Scientist: The target is a DUF5615 domain-containing protein from Chloracidobacterium, with this sequence: MKFLADESVDRPIVERLRQEGHQVLYIAELKPGIPDDAVLNLANQETALLLTTDKDFGELVFRQRLHMHGVILIRLAGVTPVRKAELVALAVREHLSELPRSFAVIMPGIFRVRRVSE

The starting minibinder is: QASEYIEAYLFWLESILENDDFESAEEMRDYFVSQLEILLELLKDEGYDEDDIEFIEDEIKIAEESDSDDIEKAYELIMELFEEIIERFLQ

Co-folded model of the target and the binder:
Amino acid sequence: MKFLADESVDRPIVERLRQEGHQVLYIAELKPGIPDDAVLNLANQETALLLTTDKDFGELVFRQRLHMHGVILIRLAGVTPVRKAELVALAVREHLSELPRSFAVIMPGIFRVRRVSE
Amino acid sequence: QASEYIEAYLFWLESILENDDFESAEEMRDYFVSQLEILLELLKDEGYDEDDIEFIEDEIKIAEESDSDDIEKAYELIMELFEEIIERFLQ
């Protein structure tokens, strides 16, 4: 799977997904400090699923009516970065077929997803 | 009833409202109002009728007129208003 992780995503998460065979473009490595709309445009250009902890990306997607390849919102505040990496990797592994063209939210012990057809 | 796009937006908003750590009643209220303004734009763009538009405009007014500093009361009001939106659009 191809992901684009914005700067809000902890590096251990990015590293764990790469270890599991995913391609992860990480904004902190590629283009630190770019605005959220540029991040979203890059994710769409790369046909990548956006990985973020920033709820404001929903506003950009919906307000601009952008075609989506998928968004994963991570809501794991209070969990250590190593544990976050374990939970995110598990959720991706268990729900891989559901993630394209979807909105997904990862919370402690909870995975929610809603698919949006083209 | 609701377009698939409006349904996805409401799903996203629900997930945020139920699971976010708002620090104050004002922050929660301001966020909710800003989201309803986006919803209003989406409804207008999708061609929803004036009754649907007025419904959301009234919800915004109720939220804006609340001046409670009690975050628990703000949460209760906001979730009540949001539930009415869900019932109207996601039956």

How does it sit on the target?

Colleague: All the structures and outcomes here come from computation, not measurement. The binder's first helix lays Tyr5, Ala8, Tyr9, Phe11 and Trp12 across a hydrophobic patch around target Phe62 and Phe103, with Trp12 also reaching target Val71 and Leu73. Its second helix runs past target Glu59 and Arg63. Around the edge, acidic binder residues pair with the target's Lys55 and several of its arginines.

Scientist: Taking that as the parent sequence, is Y9I+I38M harmful or helpful?

Colleague: Neither, the prediction suggests. On the binder's first helix, Ile9 rests against target Phe62 as the tyrosine does. On the second, Met38 keeps the contacts with target Glu59 and Arg63 and adds Phe62, while binder Leu42 reaches target Arg65. These hydrophobic replacements seem tolerated, but the parent sequence stays.

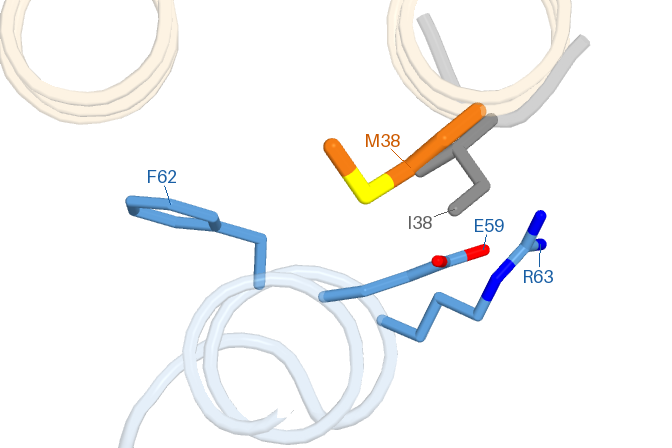
I38M beside target Glu59, Phe62 and Arg63, with the old side chain in gray, the new one in orange and target residues in blue. Throughout, dashed lines are the polar contacts of just the one model drawn; the description keeps to bonds found in a majority of the models.

Scientist: What is your best estimate: does N19D strengthen, weaken or preserve binding?

Colleague: Preserves it, by this estimate. At the end of the first helix, binder Asp19 still touches target Met107 and forms a salt bridge with target Arg75, as does binder Asp21. However, binder Asp20 loses its bridges to target Lys55 and Arg75, so gains and losses may cancel.

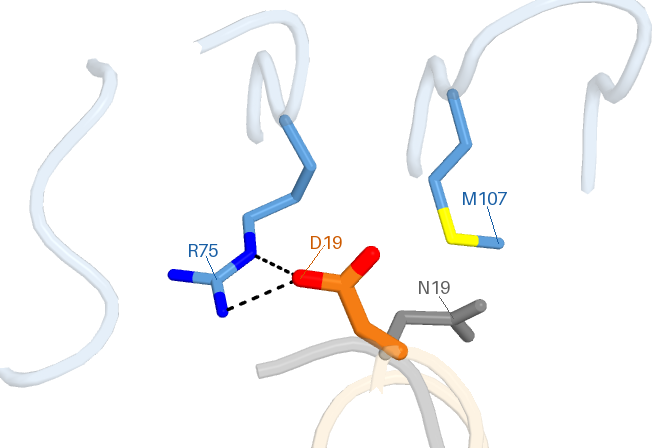
N19D with target Arg75 and Met107.

Scientist: Will Y5F let the binder engage the target more strongly?

Colleague: No, about as strongly, as modelled. Removing the hydroxyl costs hydrogen bonds to the backbone of target Val61 and Phe62, but the ring still lies against target Phe62 and Arg65. The ring probably does most of the work here.

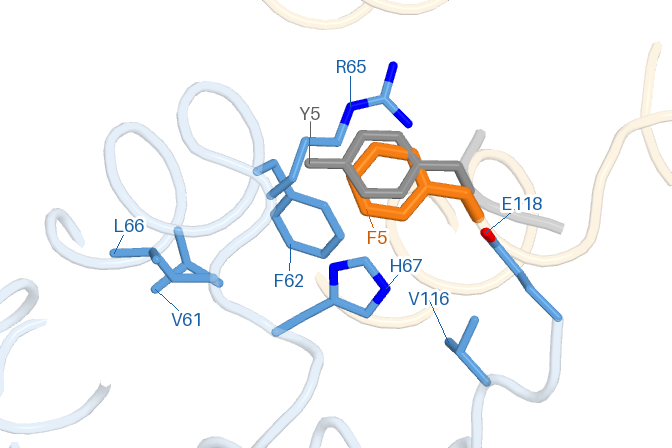
Y5F among target residues including Val61, Phe62 and Arg65.

Scientist: Is E41Q+E46F an upgrade?

Colleague: No, more of a predicted sidegrade. The second helix gives up salt bridges to target Arg63 and Arg65. Binder Gln41 finds no lasting partner, and Phe46 leans on target Arg65. Either those bridges add little or the new packing compensates.

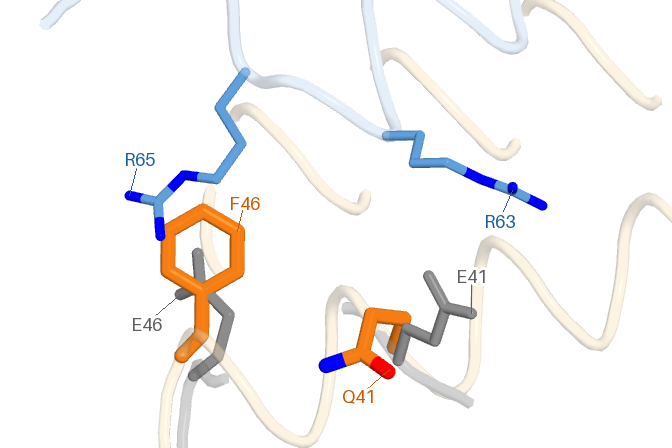
E41Q+E46F with target Arg63 and Arg65.

Scientist: Does the D20N mutant bind more tightly or more loosely than the parent sequence?

Colleague: Neither; it is expected to bind about as well. In the binder's loop, neutral Asn20 lets go of target Lys55 and Arg75. Binder Asp21 picks up that arginine and binder Ile16 meets target Leu73, which may cover the loss.

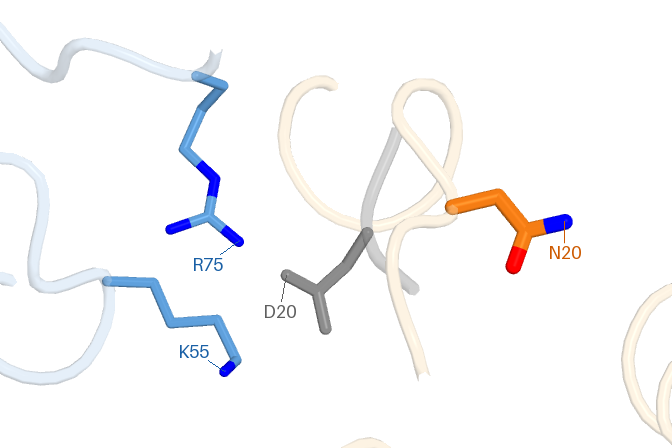
D20N with target Lys55 and Arg75.

Scientist: Is E4V harmful or helpful?

Colleague: Neither, according to the model. Near the start of the first helix, binder Glu4 hydrogen-bonds to target Ser117, whereas valine only grazes target Arg115 and Glu118. Binder Ala8 also leaves target Phe103. Those contacts appear dispensable in this setting.

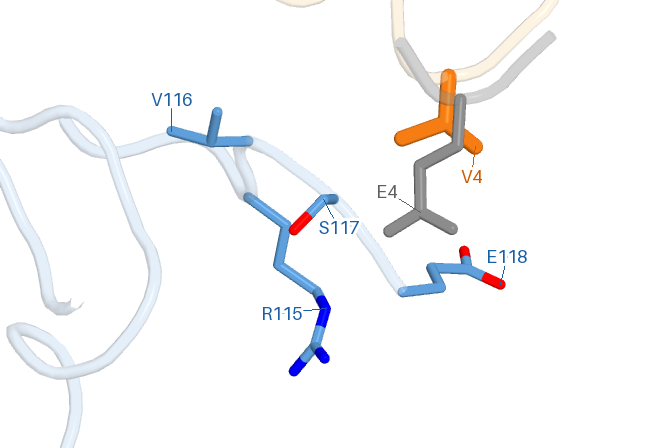
E4V with target Arg115, Val116, Ser117 and Glu118.

Scientist: Would you estimate that E4Q strengthens, weakens or preserves binding?

Colleague: Preserves it, by the computed estimate. Glutamine keeps a hydrogen bond to the backbone of target Ser117, an interaction that needs no charge. The starting design remains the parent sequence.

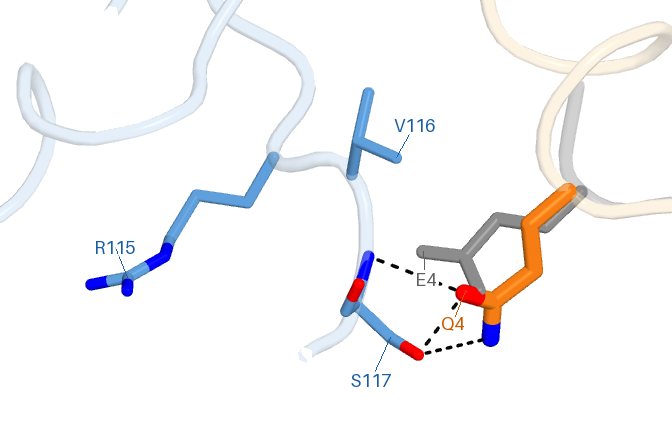
E4Q with target Arg115, Val116 and Ser117.

Scientist: Will E7Y+I16Q make the binder hold on more strongly?

Colleague: No, less strongly, the model predicts. In the parent's first helix, Glu7 pairs with target Arg114 and Ile16 lies against target Lys55. The mutant cannot be placed reliably, so its contacts offer no explanation, and neither substitution can be singled out.

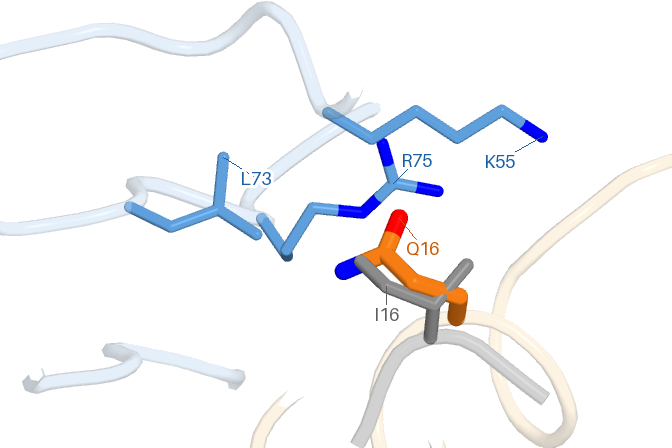
I16Q with target Lys55, Leu73 and Arg75.

Scientist: Is S34R an upgrade?

Colleague: Yes, a large predicted upgrade. Ser34, on the binder's second helix, has no stable contact with the target, but the longer, positive arginine forms a salt bridge with target Glu59. Elsewhere, binder Tyr5 gains a hydrogen bond to the backbone of target Leu66. Target Arg65 loses its bridge to binder Glu46 but gains contacts with binder Glu41 and Leu42, the latter leaving target Phe62. The new charge pair is the likeliest cause, perhaps helped by these shifts. This mutant becomes the parent sequence.

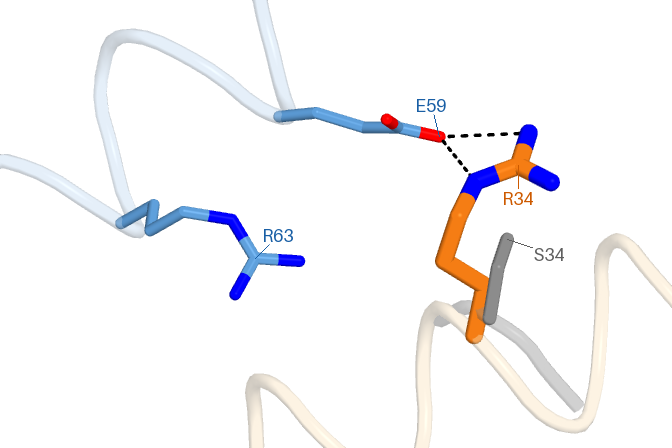
S34R with target Glu59 and Arg63.

Scientist: Does the I16Q mutant bind more tightly or more loosely than this new parent?

Colleague: Far more loosely, by prediction. Binder Ile16 sits against target Lys55, and with glutamine there is again no dependable bound structure. This time the substitution is isolated. A plausible reading is that the lysine's hydrocarbon stem needs a nonpolar neighbour, and an amide serves poorly.

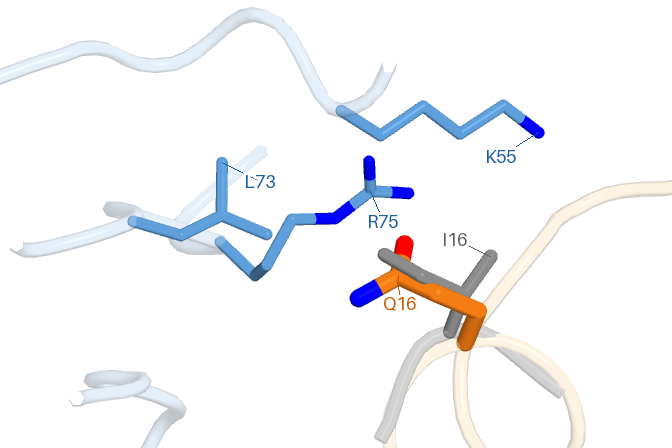
I16Q alongside target Lys55, Leu73 and Arg75.

Scientist: Is E7K+E41S harmful or helpful?

Colleague: Helpful, the prediction suggests. Binder Lys7 puts a positive charge beside target Arg114, which looks unfavorable, but it packs against that arginine while binder Glu4 gives up its hydrogen bonds to target Ser117 and takes over the salt bridge. Binder Ser41 loses the bridge to target Arg63 and adds a hydrogen bond to target Arg65. Either rearrangement could account for the gain, and both substitutions join the parent sequence.

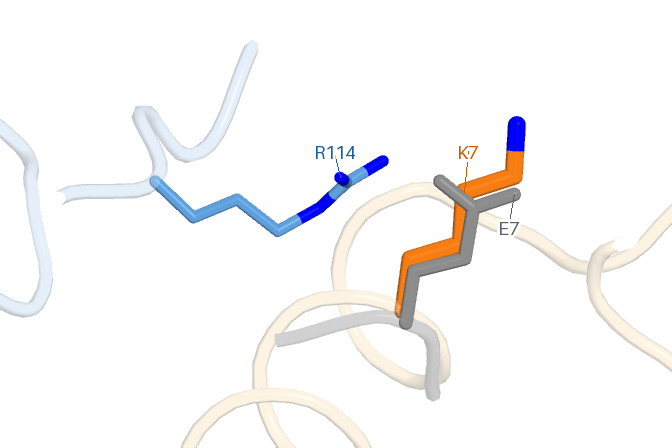
E7K with target Arg114.

Scientist: By your estimate, does E4P+Y9L strengthen, weaken or preserve binding?

Colleague: Preserves it, as computed. Binder Pro4 trades the bridge to target Arg114 for contact with target Glu118, and binder Leu9 replaces tyrosine against target Phe62. Proline is often tolerated in a helix's first turn, though one substitution could also be offsetting the other. The parent sequence stays.

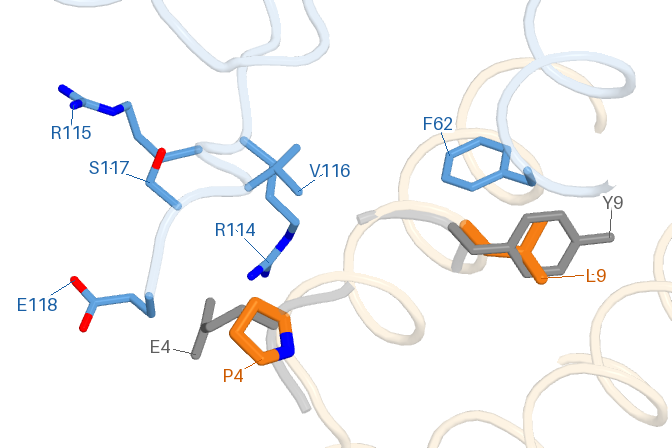
E4P+Y9L among target residues including Phe62, Arg114 and Glu118.

Scientist: Will D20E+L42Y let the binder engage more strongly?

Colleague: No, much less strongly, as modelled. In the loop, binder Glu20 keeps the bridge to target Arg75 but not to Lys55. On the second helix, Tyr42 touches target Phe62 as well as Arg65. Meanwhile binder Ala8 loses target Phe62, and binder Tyr5 loses target Val61 and His67. The bulky ring may crowd the first helix, although the loop change could also matter.

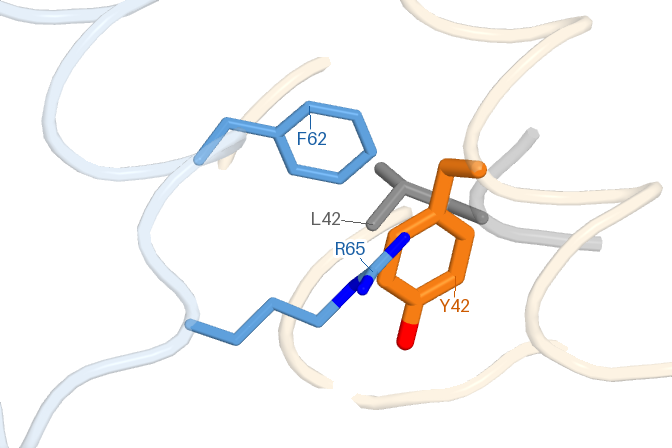
L42Y with target Phe62 and Arg65.

Scientist: Is Y9L+N19D an upgrade?

Colleague: Yes, a predicted upgrade. Binder Leu9 maintains the contact with target Phe62, Asp19 adds a salt bridge to target Arg75 while staying against Met107, and binder Ser15 gains contact with target Val105. The bridge is a tempting explanation, but N19D alone is neutral in the starting design, so the benefit may depend on Leu9 or the earlier changes. Both substitutions enter the parent sequence.

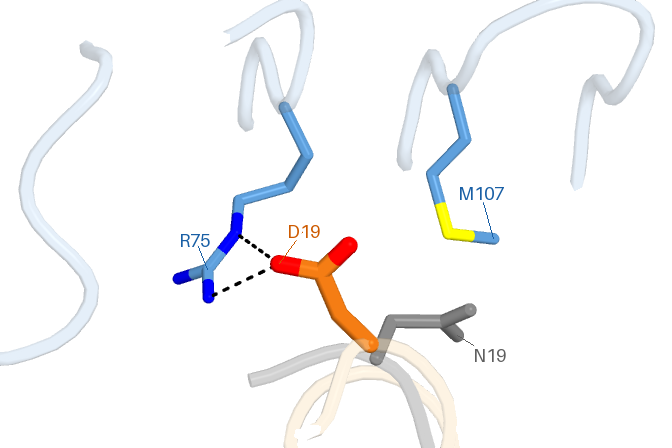
N19D alongside target Arg75 and Met107.

Scientist: Does the K7Q+D21Y mutant bind more tightly or more loosely than that parent?

Colleague: Much more loosely, the model says. Binder Gln7 stays against target Arg114 and adds a hydrogen bond, but binder Glu4 loses its bridge there. In the loop, Tyr21 rests on target Lys55 and Arg75 without the aspartate's salt bridge. Binder Tyr5 also loses target Val61 and His67. The new contacts apparently cannot replace the lost charge pairing, though each substitution's share is unclear.

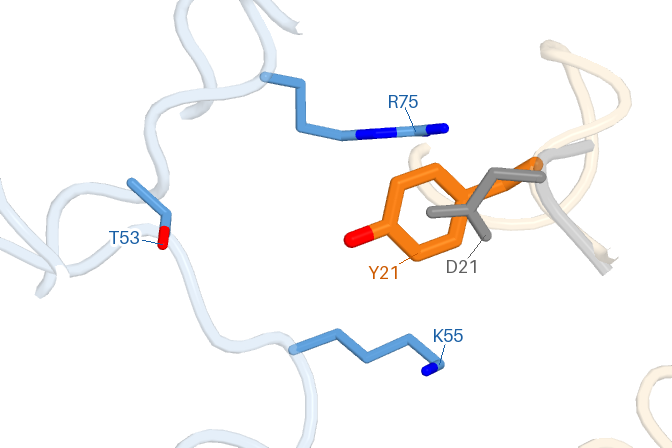
D21Y with target Thr53, Lys55 and Arg75.

Scientist: Is E14A+R34H harmful or helpful?

Colleague: Very harmful, by prediction. On the first helix, Glu14 bridges to target Arg112, which alanine hardly reaches. Binder His34 hydrogen-bonds to target Glu59 but, being shorter and mostly neutral, lacks arginine's salt bridge. Contacts grow around target Lys55, while binder Tyr5 loses contacts with target Val61, Phe62 and Leu66. This fits an important role for Arg34, although losing Glu14 may contribute.

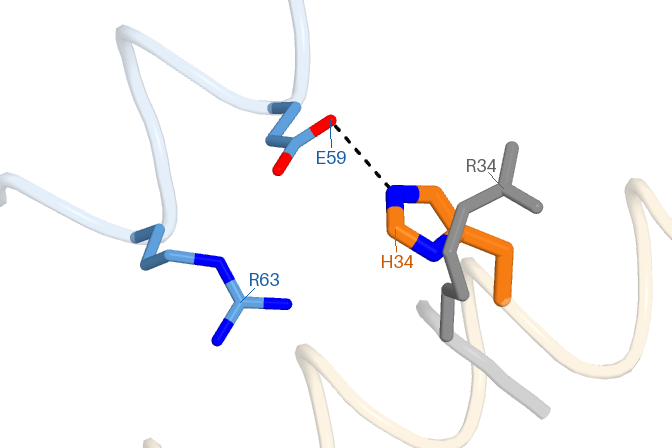
R34H with target Glu59 and Arg63.

Scientist: In the current parent sequence, do you estimate that E4V strengthens, weakens or preserves binding?

Colleague: Weakens it, by this estimate. Valine touches target Val116 and Ser117 but cannot form the bridge to target Arg114, and binder Tyr5 loses its hydrogen bond to target Val61. The same substitution is neutral when binder Glu7 supplies that bridge, so Glu4 probably matters more once position 7 is lysine. The bridge may not be the whole story, since E4P+Y9L loses it at no clear cost.

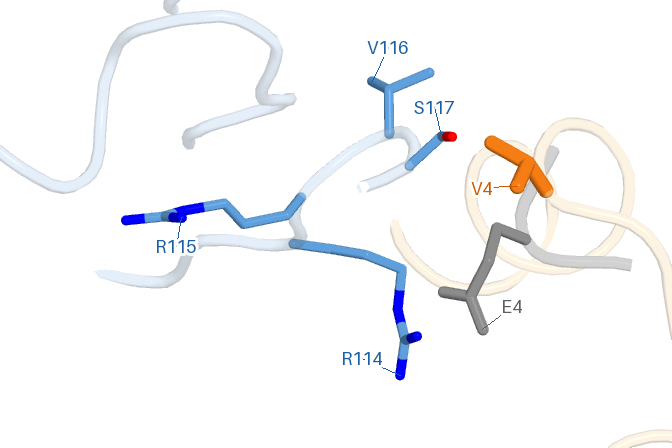
E4V with target Arg114, Arg115, Val116 and Ser117.

Scientist: Which design comes out best overall?

Colleague: The one carrying E7K+Y9L+N19D+S34R+E41S. It is predicted to bind far better than the start, and its interface is modelled with confidence. Its sequence is: QASEYIKALLFWLESILEDDDFESAEEMRDYFVRQLEILLSLLKDEGYDEDDIEFIEDEIKIAEESDSDDIEKAYELIMELFEEIIERFLQ

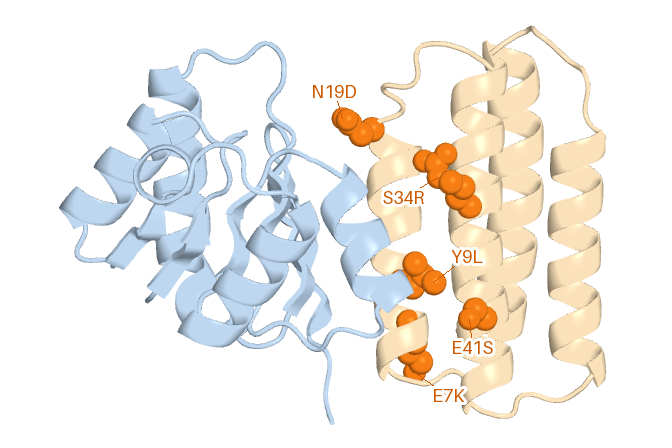
The whole final complex, with the target in pale blue, the binder in pale orange and side chains that differ from the start as orange spheres.

Scientist: What does this target want from a binder?

Colleague: The predictions favor a hydrophobic center with complementary charges around it. Binder Tyr5, Ala8, Leu9, Phe11 and Trp12 cover the patch around target Phe62 and Phe103, although the roles of positions 8, 11 and 12 rest on contacts alone. Position 5 accepts tyrosine or phenylalanine, position 9 accepts aliphatic side chains, and position 16 favors nonpolar isoleucine against target Lys55.

At the edge, the clearest gain is binder Arg34 opposite target Glu59. The favored design also offers acids to the target's arginines: Glu4 to Arg114, Glu14 and Glu18 to Arg112, and Asp19 and Asp21 to Arg75. Binder Ser41, Leu42 and Asp45 meet target Arg65.

The predictions argue against glutamine at binder position 16, and against valine at 4 once Glu4 holds the salt bridge. With less certainty, because these changes come in pairs, they also disfavor tyrosine at 21 or 42 and giving up the charges at 14 and 34.